The target is the DUF7683 domain-containing protein from an unclassified Pseudovibrio, possibly a single domain of it.

Target sequence: MPRLIRYFDKATEEERGSLFLINPDLKELQTIFAEPETQPMYDCWPIDSEKARLLRKFVSEDFVFDFSRHEYFLEYDTD

Starting antibody Fv, with heavy (HC) and light (LC) chains each numbered sequentially: VH: EVQLVQSGAEVKKPGASVKVSCKASGYTFTSFAMYWVRQAPGQGLEWIGEIYPKVLITNFNEKFKSRATLTVDTSTSTAYLELSSLRSEDTAVYYCARPRPYGYWGQGTLVTVSS VL: DIQMTQSPSSLSASVGDRVTITCKASQNIYQRLAWFQQKPGKAPKGLIYSAKYLNSGVPSRFSGSGSGTDFTLTISSLQPEDFATYYCQQHEWPSSTFGQGTKVEIK

Structure prediction before any mutation:
């Protein structure tokens, strides 16, 4: 299931990069983002520091969130 | 920089169809949903529908579902709205928008429907 | 469809005033609400996404709050460039709805 985090420069809104989630589960994502089971989550969802903590198990250990420089969104990508 | 550039104004007769284009640049076109919104003279914003270009999923306001078609051409990074069976109350400015993240909008396309 | 009702429909205020605009959803939309600003003859401009997060470049005098059904846009100290119409928008898959708008006029 191709879920990813895409991040943008906070000042310019330019896309800076993305990373695929490791073994994401839609039901867990729905719980983290307080979405009902009927929400397939094809849109983008902002990730604040609390959501980043809850998503940690799906994110590479080496990846570091920097909310002072970037804004982060959960996204769906079929490719 | 993100830009959405729409096709020019149209004048149509009742019963005709119109096709409005929206060319995107400055971002990965297929990664983000595209909205279509209209605004009749002196009125508020009315959501028509959306398309997710990578998966080709569309959602519509029920009011427009039978008359509106949303398509994309990913090779030109262009979205299209086609509205059929036009009536005078369809006279409006039609906008494309990449609503998330950050809410980028096209400049609008005036469609005038008069007999 | 989810209805979005904005209050007030219009208001007059002076530069420096605190302005509050509300938006009420007909059902729970969690925080799936955005605010837009539109000036005459111009396309709308995004202000706030997910109820409370400011878009880049939006002045800090703008703030958003709320969740569930009741949402508020606040301008803490109104400036001359803030005279515009403001719209809320919900996006609960698979639909979206705009509020009817709130026109903010200079006194």
């Amino acid at each position: 299931m191709p879920r990813l985090i895409r991040y943008f420069d906070k000042a310019t809104e330019e896309e800076r990069g993305s990373l695929f989630l490791i073994n994401p589960d839609l039901k867990e994502l729905q719980t983290i983002f307080a979405e009902p089971e009927t929400q397939p989550m094809y849109d983008c969802w902002p990730i604040d520091s609390e959501k980043a903590r809850l998503l940690r198990k799906f994110v590479s250990e080496d990846f570091v969130f920097d909310f002072s420089r970037h804004e982060y969104f959960l996204e769906y990508d079929t490719d | 920089e993100v830009q959405l550039v729409q096709s020019g104004a149209e004048v149509k007769k009742p019963g005709a169809s119109v096709k409005v284009s929206c060319k995107a640049s400055g971002y990965t076109f297929t990664s983000f949903a595209m909205y279509w919104v209209r605004q009749a003279p002196g009125q508020g914003l009315e959501w028509i529908g959306e398309i997710y270009p990578k998966v080709l999923i569309t959602n519509f306001n029920e009011k427009f579902k039978s008359r509106a078609t949303l398509t994309v051409d990913t090779s030109t990074s262009t979205a299209y709205l086609e509205l059929s069976s036009l009536r005078s109350e369809d006279t409006a400015v039609y906008y494309c928008a990449r609503p998330r993240p950050y809410g980028y909008w096209g400049q609008g396309t005036l469609v005038t429907v008069s007999s | 469809d989810i209805q979005m009702t904005q209050s007030p429909s219009s208001l007059s205020a002076s530069v420096g005033d605190r302005v509050t605009i509300t938006c009420k959803a007909s059902q729970n939309i969690y925080q799936r609400l955005a605010w837009f600003q539109q000036k005459p003859g111009k396309a709308p401009k995004g202000l706030i996404y997910s109820a409370k997060y400011l878009n880049s470049g939006v002045p800090s005098r703008f703030s958003g709050s709320g969740s569930g059904t009741d949402f508020t846009l606040t301008i803490s100290s109104l400036q001359p460039e803030d005279f515009a119409t403001y719209y809320c928008q919900q996006h609960e898959w698979p639909s979206s709805t705009f509020g009817q708008g709130t026109k903010v006029e200079i006194k």

All structures and effects on binding given here come from modelling and a computed score, not from experiment.

## Mutant 1: LC Ser56

The mutation is LC serine 56 to glutamate, in CDR-L2. The starting antibody cannot be placed reliably on the target, so the serine's partners are unknown. Computed binding goes down, and the parent sequence stands. The mutant's placement is also uncertain, leaving no contacts to explain the result.

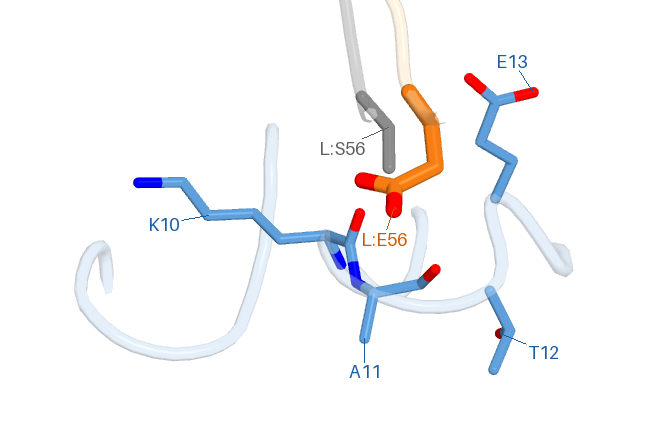
LC serine 56 to glutamate, with the old side chain gray, the new one orange and target Lys10, Ala11, Thr12 and Glu13 blue. Each close-up shows one of several predicted models, with close polar atoms joined by dashes; some don't hold up in repeat predictions, and the text doesn't count them.

## Mutant 2: HC Phe32

This mutant changes HC phenylalanine 32 to tyrosine in CDR-H1, where contacts are likewise undefined. It is superior by the score and becomes the parent sequence. The complex is now modelled with confidence: the tyrosine hydrogen-bonds to target Arg6 and Glu75 and rests against Cys44 and Glu75. The added hydroxyl probably helps settle the orientation.

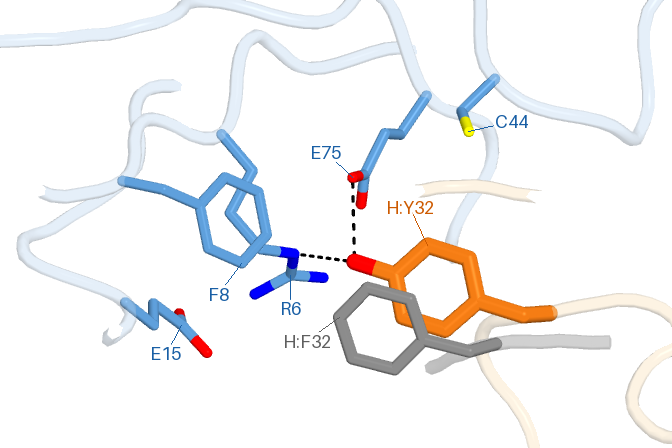
HC phenylalanine 32 to tyrosine, near target Arg6, Cys44 and Glu75.

## Mutant 3: HC Arg100

HC arginine 100 to asparagine replaces a CDR-H3 residue lying against target Asp43. The mutant is predicted to bind much more tightly and is carried forward. The asparagine hydrogen-bonds to Asp43 and touches Cys44, while LC Arg32 switches its salt bridge from target Glu35 to Asp43. A compact, neutral amide may satisfy Asp43 while letting that other arginine approach.

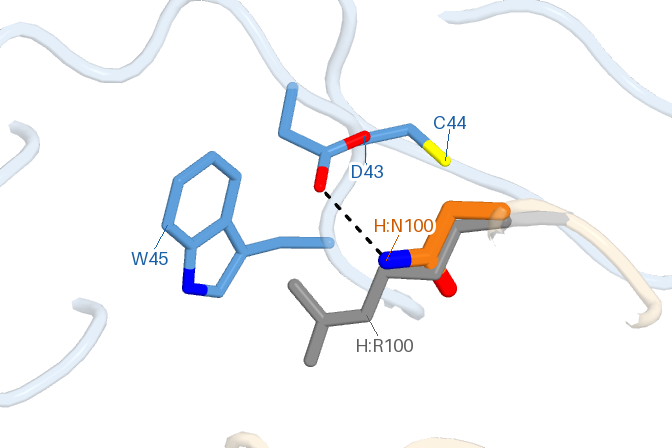
HC arginine 100 to asparagine, beside target Asp43, Cys44 and Trp45.

## Mutant 4: HC Tyr52

In CDR-H2, HC tyrosine 52 to lysine removes a ring that sits against target Tyr42. Computed binding goes down sharply, so the tyrosine stays. Lysine still reaches Tyr42, but a flexible, charged chain is probably a poor substitute for a broad aromatic surface.

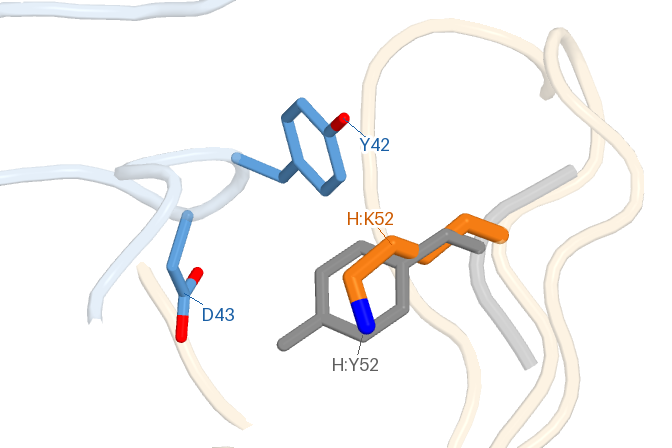
HC tyrosine 52 to lysine, with target Tyr42 and Asp43.

## Mutant 5: HC Lys54

HC lysine 54 to aspartate reverses the charge of a CDR-H2 residue that forms a salt bridge with target Asp77 and touches Thr78. Computed binding is about the same, and the parent sequence is retained. The aspartate puts a negative charge near Asp77 without evident cost, suggesting that the salt bridge contributes little.

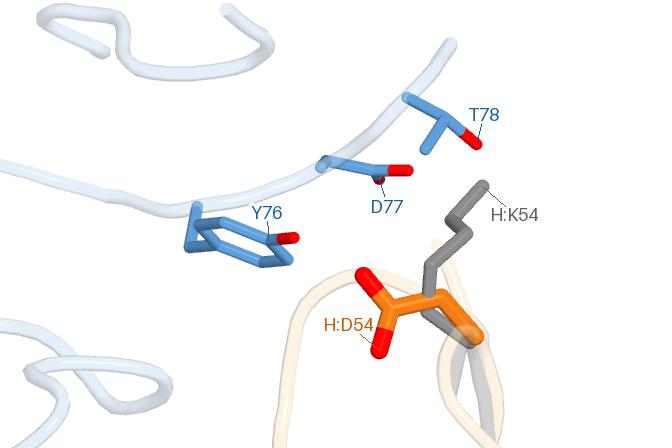
HC lysine 54 to aspartate, near target Tyr76, Asp77 and Thr78.

## Mutant 6: HC Lys54 and LC Arg32

HC lysine 54 to arginine comes with LC arginine 32 to histidine, in CDR-L1. The lysine pairs with target Asp77. LC Arg32 pairs with target Asp43, hydrogen-bonds to the Cys44 backbone and touches Glu35 and Trp45.

The double mutant is inferior by the score and is dropped. HC Arg54 keeps its salt bridge and adds a hydrogen bond to target Thr78. The histidine bonds to target Glu35 but loses Asp43 and Cys44. That loss seems the likelier cause, though the two effects are not separated.

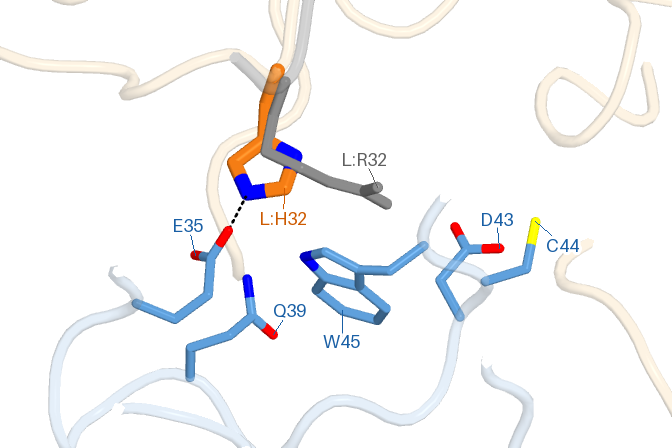
LC arginine 32 to histidine, among target Glu35, Asp43, Cys44 and Trp45.

## Mutant 7: LC Asn55 and Ser56

CDR-L2 takes two mutations, LC asparagine 55 to leucine and serine 56 to aspartate. The asparagine only grazes target Glu13, while the serine makes hydrogen bonds with Glu13 and the Ala11 backbone. Together they are expected to hurt badly, and neither is kept. The antibody no longer has a reliable placement. Repulsion from Glu13 would fit both acids tried at position 56, but the leucine may also contribute.

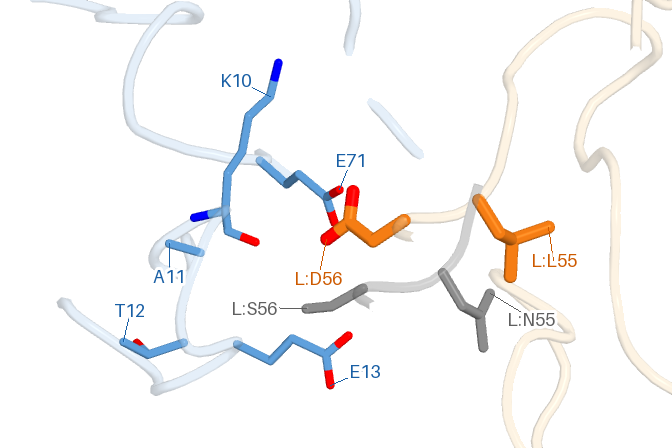
LC asparagine 55 to leucine and serine 56 to aspartate, near target Ala11, Glu13 and Glu71.

## Mutant 8: HC Tyr102

HC tyrosine 102 to arginine alters a CDR-H3 residue that contacts target Phe8, Glu13 and Phe73 and hydrogen-bonds to Glu71. Computed binding goes up, making this the parent sequence. Arginine gives up the aromatic contacts but forms salt bridges with both glutamates. Matching their charge appears to be worth more than the ring's packing.

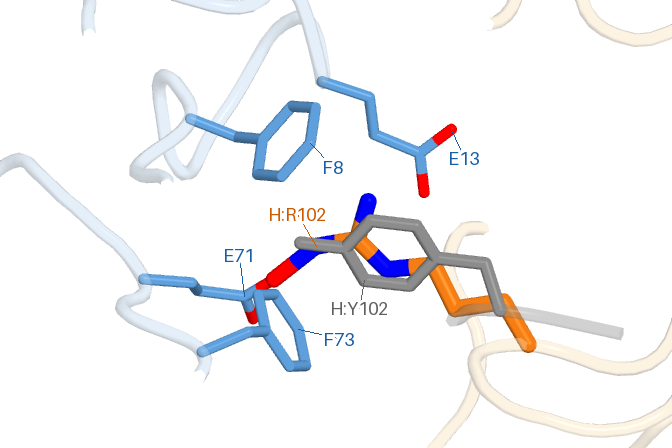
HC tyrosine 102 to arginine, with target Phe8, Glu13, Glu71 and Phe73.

## Mutant 9: LC Arg32

LC arginine 32 to leucine replaces the side chain linked to target Asp43 and the Cys44 backbone. The mutant is predicted to bind more weakly and is set aside. Leucine preserves the packing against target Glu35 and Trp45 but makes neither polar link. Histidine loses the same two, so arginine's reach and charge probably matter.

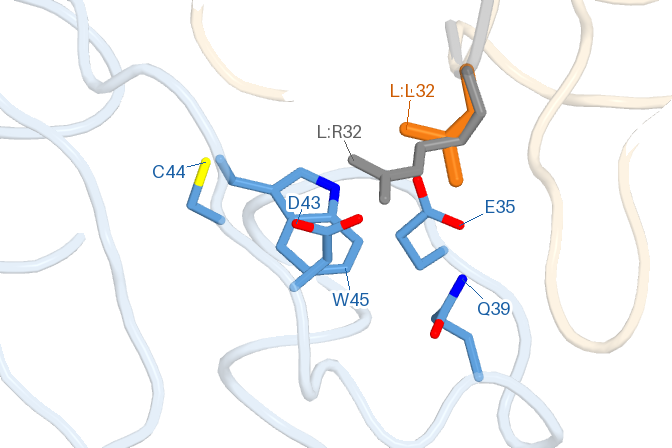
LC arginine 32 to leucine, among target Glu35, Asp43, Cys44 and Trp45.

## Mutant 10: HC Asn100

HC asparagine 100 to leucine removes an amide that now hydrogen-bonds to both target Asp43 and the Cys44 backbone. This is expected to hurt, and the asparagine remains. Leucine touches Asp43 but forms neither bond. Since the two side chains are similar in size, lost polarity is the likely reason.

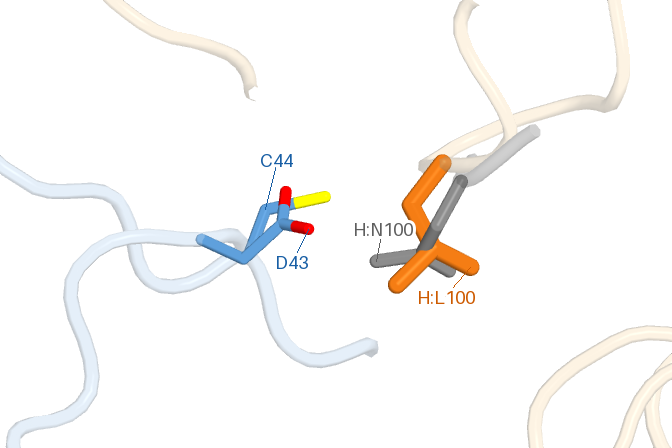
HC asparagine 100 to leucine, beside target Asp43 and Cys44.

## Mutant 11: HC Ser31 and Pro99

HC serine 31 to tyrosine, in CDR-H1, is combined with HC proline 99 to isoleucine, in CDR-H3. The serine hydrogen-bonds to target Arg6 and Asp77, and the proline has no consistent partner on the target.

By the score the pair is superior, and both mutations enter the parent sequence. The tyrosine lies against target Arg6 and Glu15 and hydrogen-bonds to Glu15, while the isoleucine makes no lasting contact. The gain could come from the ring's new contacts, a change in the CDR-H3 loop, or both.

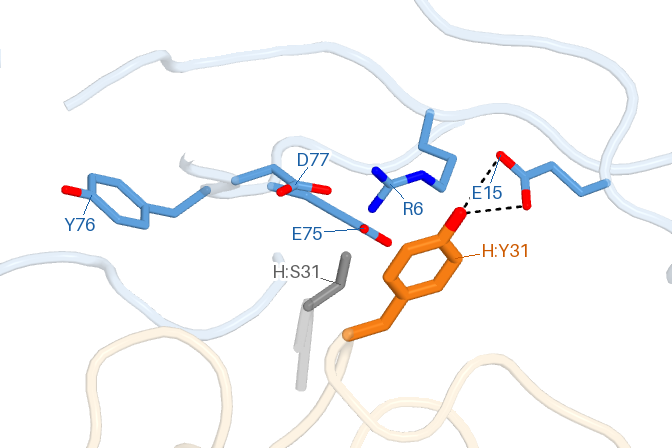
HC serine 31 to tyrosine, near target Arg6, Glu15 and Asp77.

## Mutant 12: LC Tyr30

In CDR-L1, LC tyrosine 30 to methionine replaces a ring spanning target Ala34, Glu35 and Pro36. The mutant is predicted to bind far more weakly and is discarded. Methionine touches only Ala34, and LC Arg32 loses packing against target Glu35 and Asp43. The ring may both cover this loop and steady the neighbouring arginine.

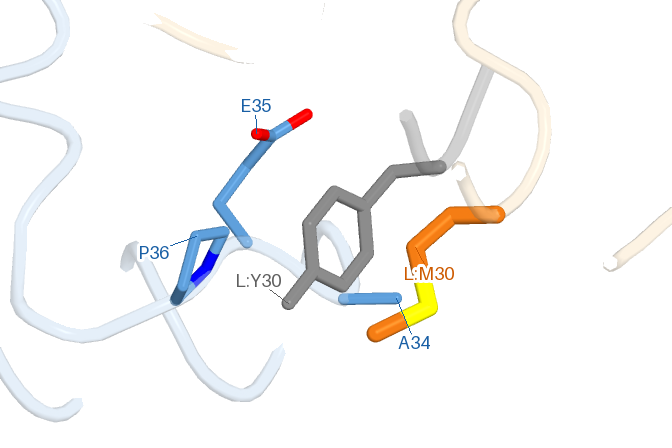
LC tyrosine 30 to methionine, with target Ala34, Glu35 and Pro36.

## Mutant 13: HC Asn100

HC asparagine 100 to histidine again changes the hydrogen-bonding partner of target Asp43 and Cys44. Computed binding goes down, leaving the parent sequence as it is. Histidine keeps the bond to the Cys44 backbone but loses Asp43. Of the four residues tried here, only asparagine hydrogen-bonds to that aspartate, which probably explains its advantage.

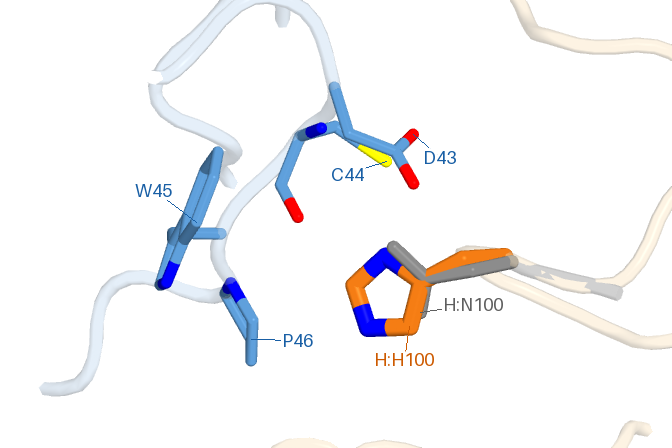
HC asparagine 100 to histidine, beside target Asp43, Cys44, Trp45 and Pro46.

## Mutant 14: HC Tyr32

HC tyrosine 32 to aspartate removes a side chain that touches target Cys44 and hydrogen-bonds to Glu75. The result is inferior by the score and is not kept. The new carboxylate sits near target Asp43, which loses its hydrogen bond from HC Asn100. Repulsion and lost ring contacts plausibly both play a part.

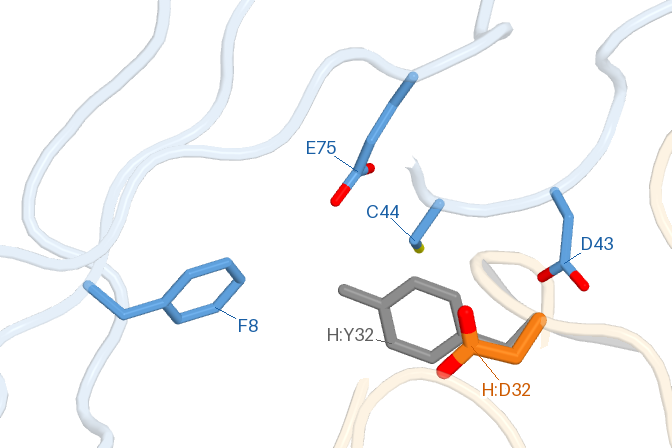
HC tyrosine 32 to aspartate, with target Phe8, Asp43, Cys44 and Glu75.

## Mutant 15: HC Tyr104

HC tyrosine 104 to phenylalanine takes the hydroxyl from a CDR-H3 residue that only brushes target Glu13. Computed binding is essentially unchanged, and the tyrosine is retained. Phenylalanine makes no persistent contact with the target, consistent with a peripheral position.

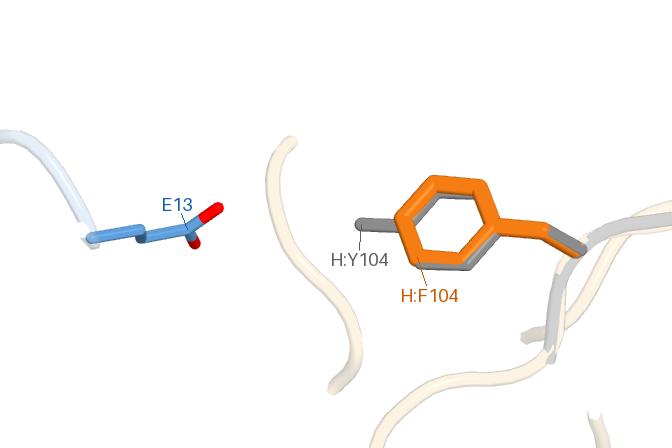
HC tyrosine 104 to phenylalanine, near target Glu13.

## Final design and target preferences

The best design is mutant 11, which has a confidently modelled interface and is predicted to bind much more tightly than the start. Its mutations are all in HC: serine 31 to tyrosine, phenylalanine 32 to tyrosine, proline 99 to isoleucine, arginine 100 to asparagine and tyrosine 102 to arginine.

Final sequence: VH: EVQLVQSGAEVKKPGASVKVSCKASGYTFTYYAMYWVRQAPGQGLEWIGEIYPKVLITNFNEKFKSRATLTVDTSTSTAYLELSSLRSEDTAVYYCARINPRGYWGQGTLVTVSS VL: DIQMTQSPSSLSASVGDRVTITCKASQNIYQRLAWFQQKPGKAPKGLIYSAKYLNSGVPSRFSGSGSGTDFTLTISSLQPEDFATYYCQQHEWPSSTFGQGTKVEIK

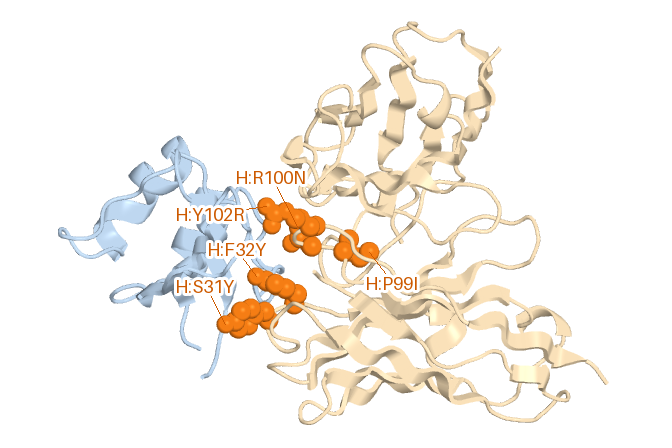
The final complex, with the target pale blue, the antibody pale orange and side chains that differ from the start as orange spheres.

On this largely acidic site, the predictions favor well-placed hydrogen-bond donors and positive charges. Target Asp43 and the Cys44 backbone are best served by a small amide at HC 100 together with an arginine at LC 32, while target Glu13 and Glu71 suit an arginine at HC 102. Charge alone is not enough, since arginine at HC 100 is far inferior to asparagine by the score.

The predictions also favor tyrosines at HC 52 against target Tyr42, at LC 30 over target Ala34 to Pro36, and at HC 32 bonded to target Glu75. Tyrosine at HC 31 is supported only in combination with HC Ile99. HC 54 and HC 104 appear more tolerant.

The changes to avoid are flexible chains in place of the rings at HC 52 and LC 30, side chains that give up the polar links to target Asp43, and acids at HC 32 or LC 56, where the target's own carboxylates lie close by.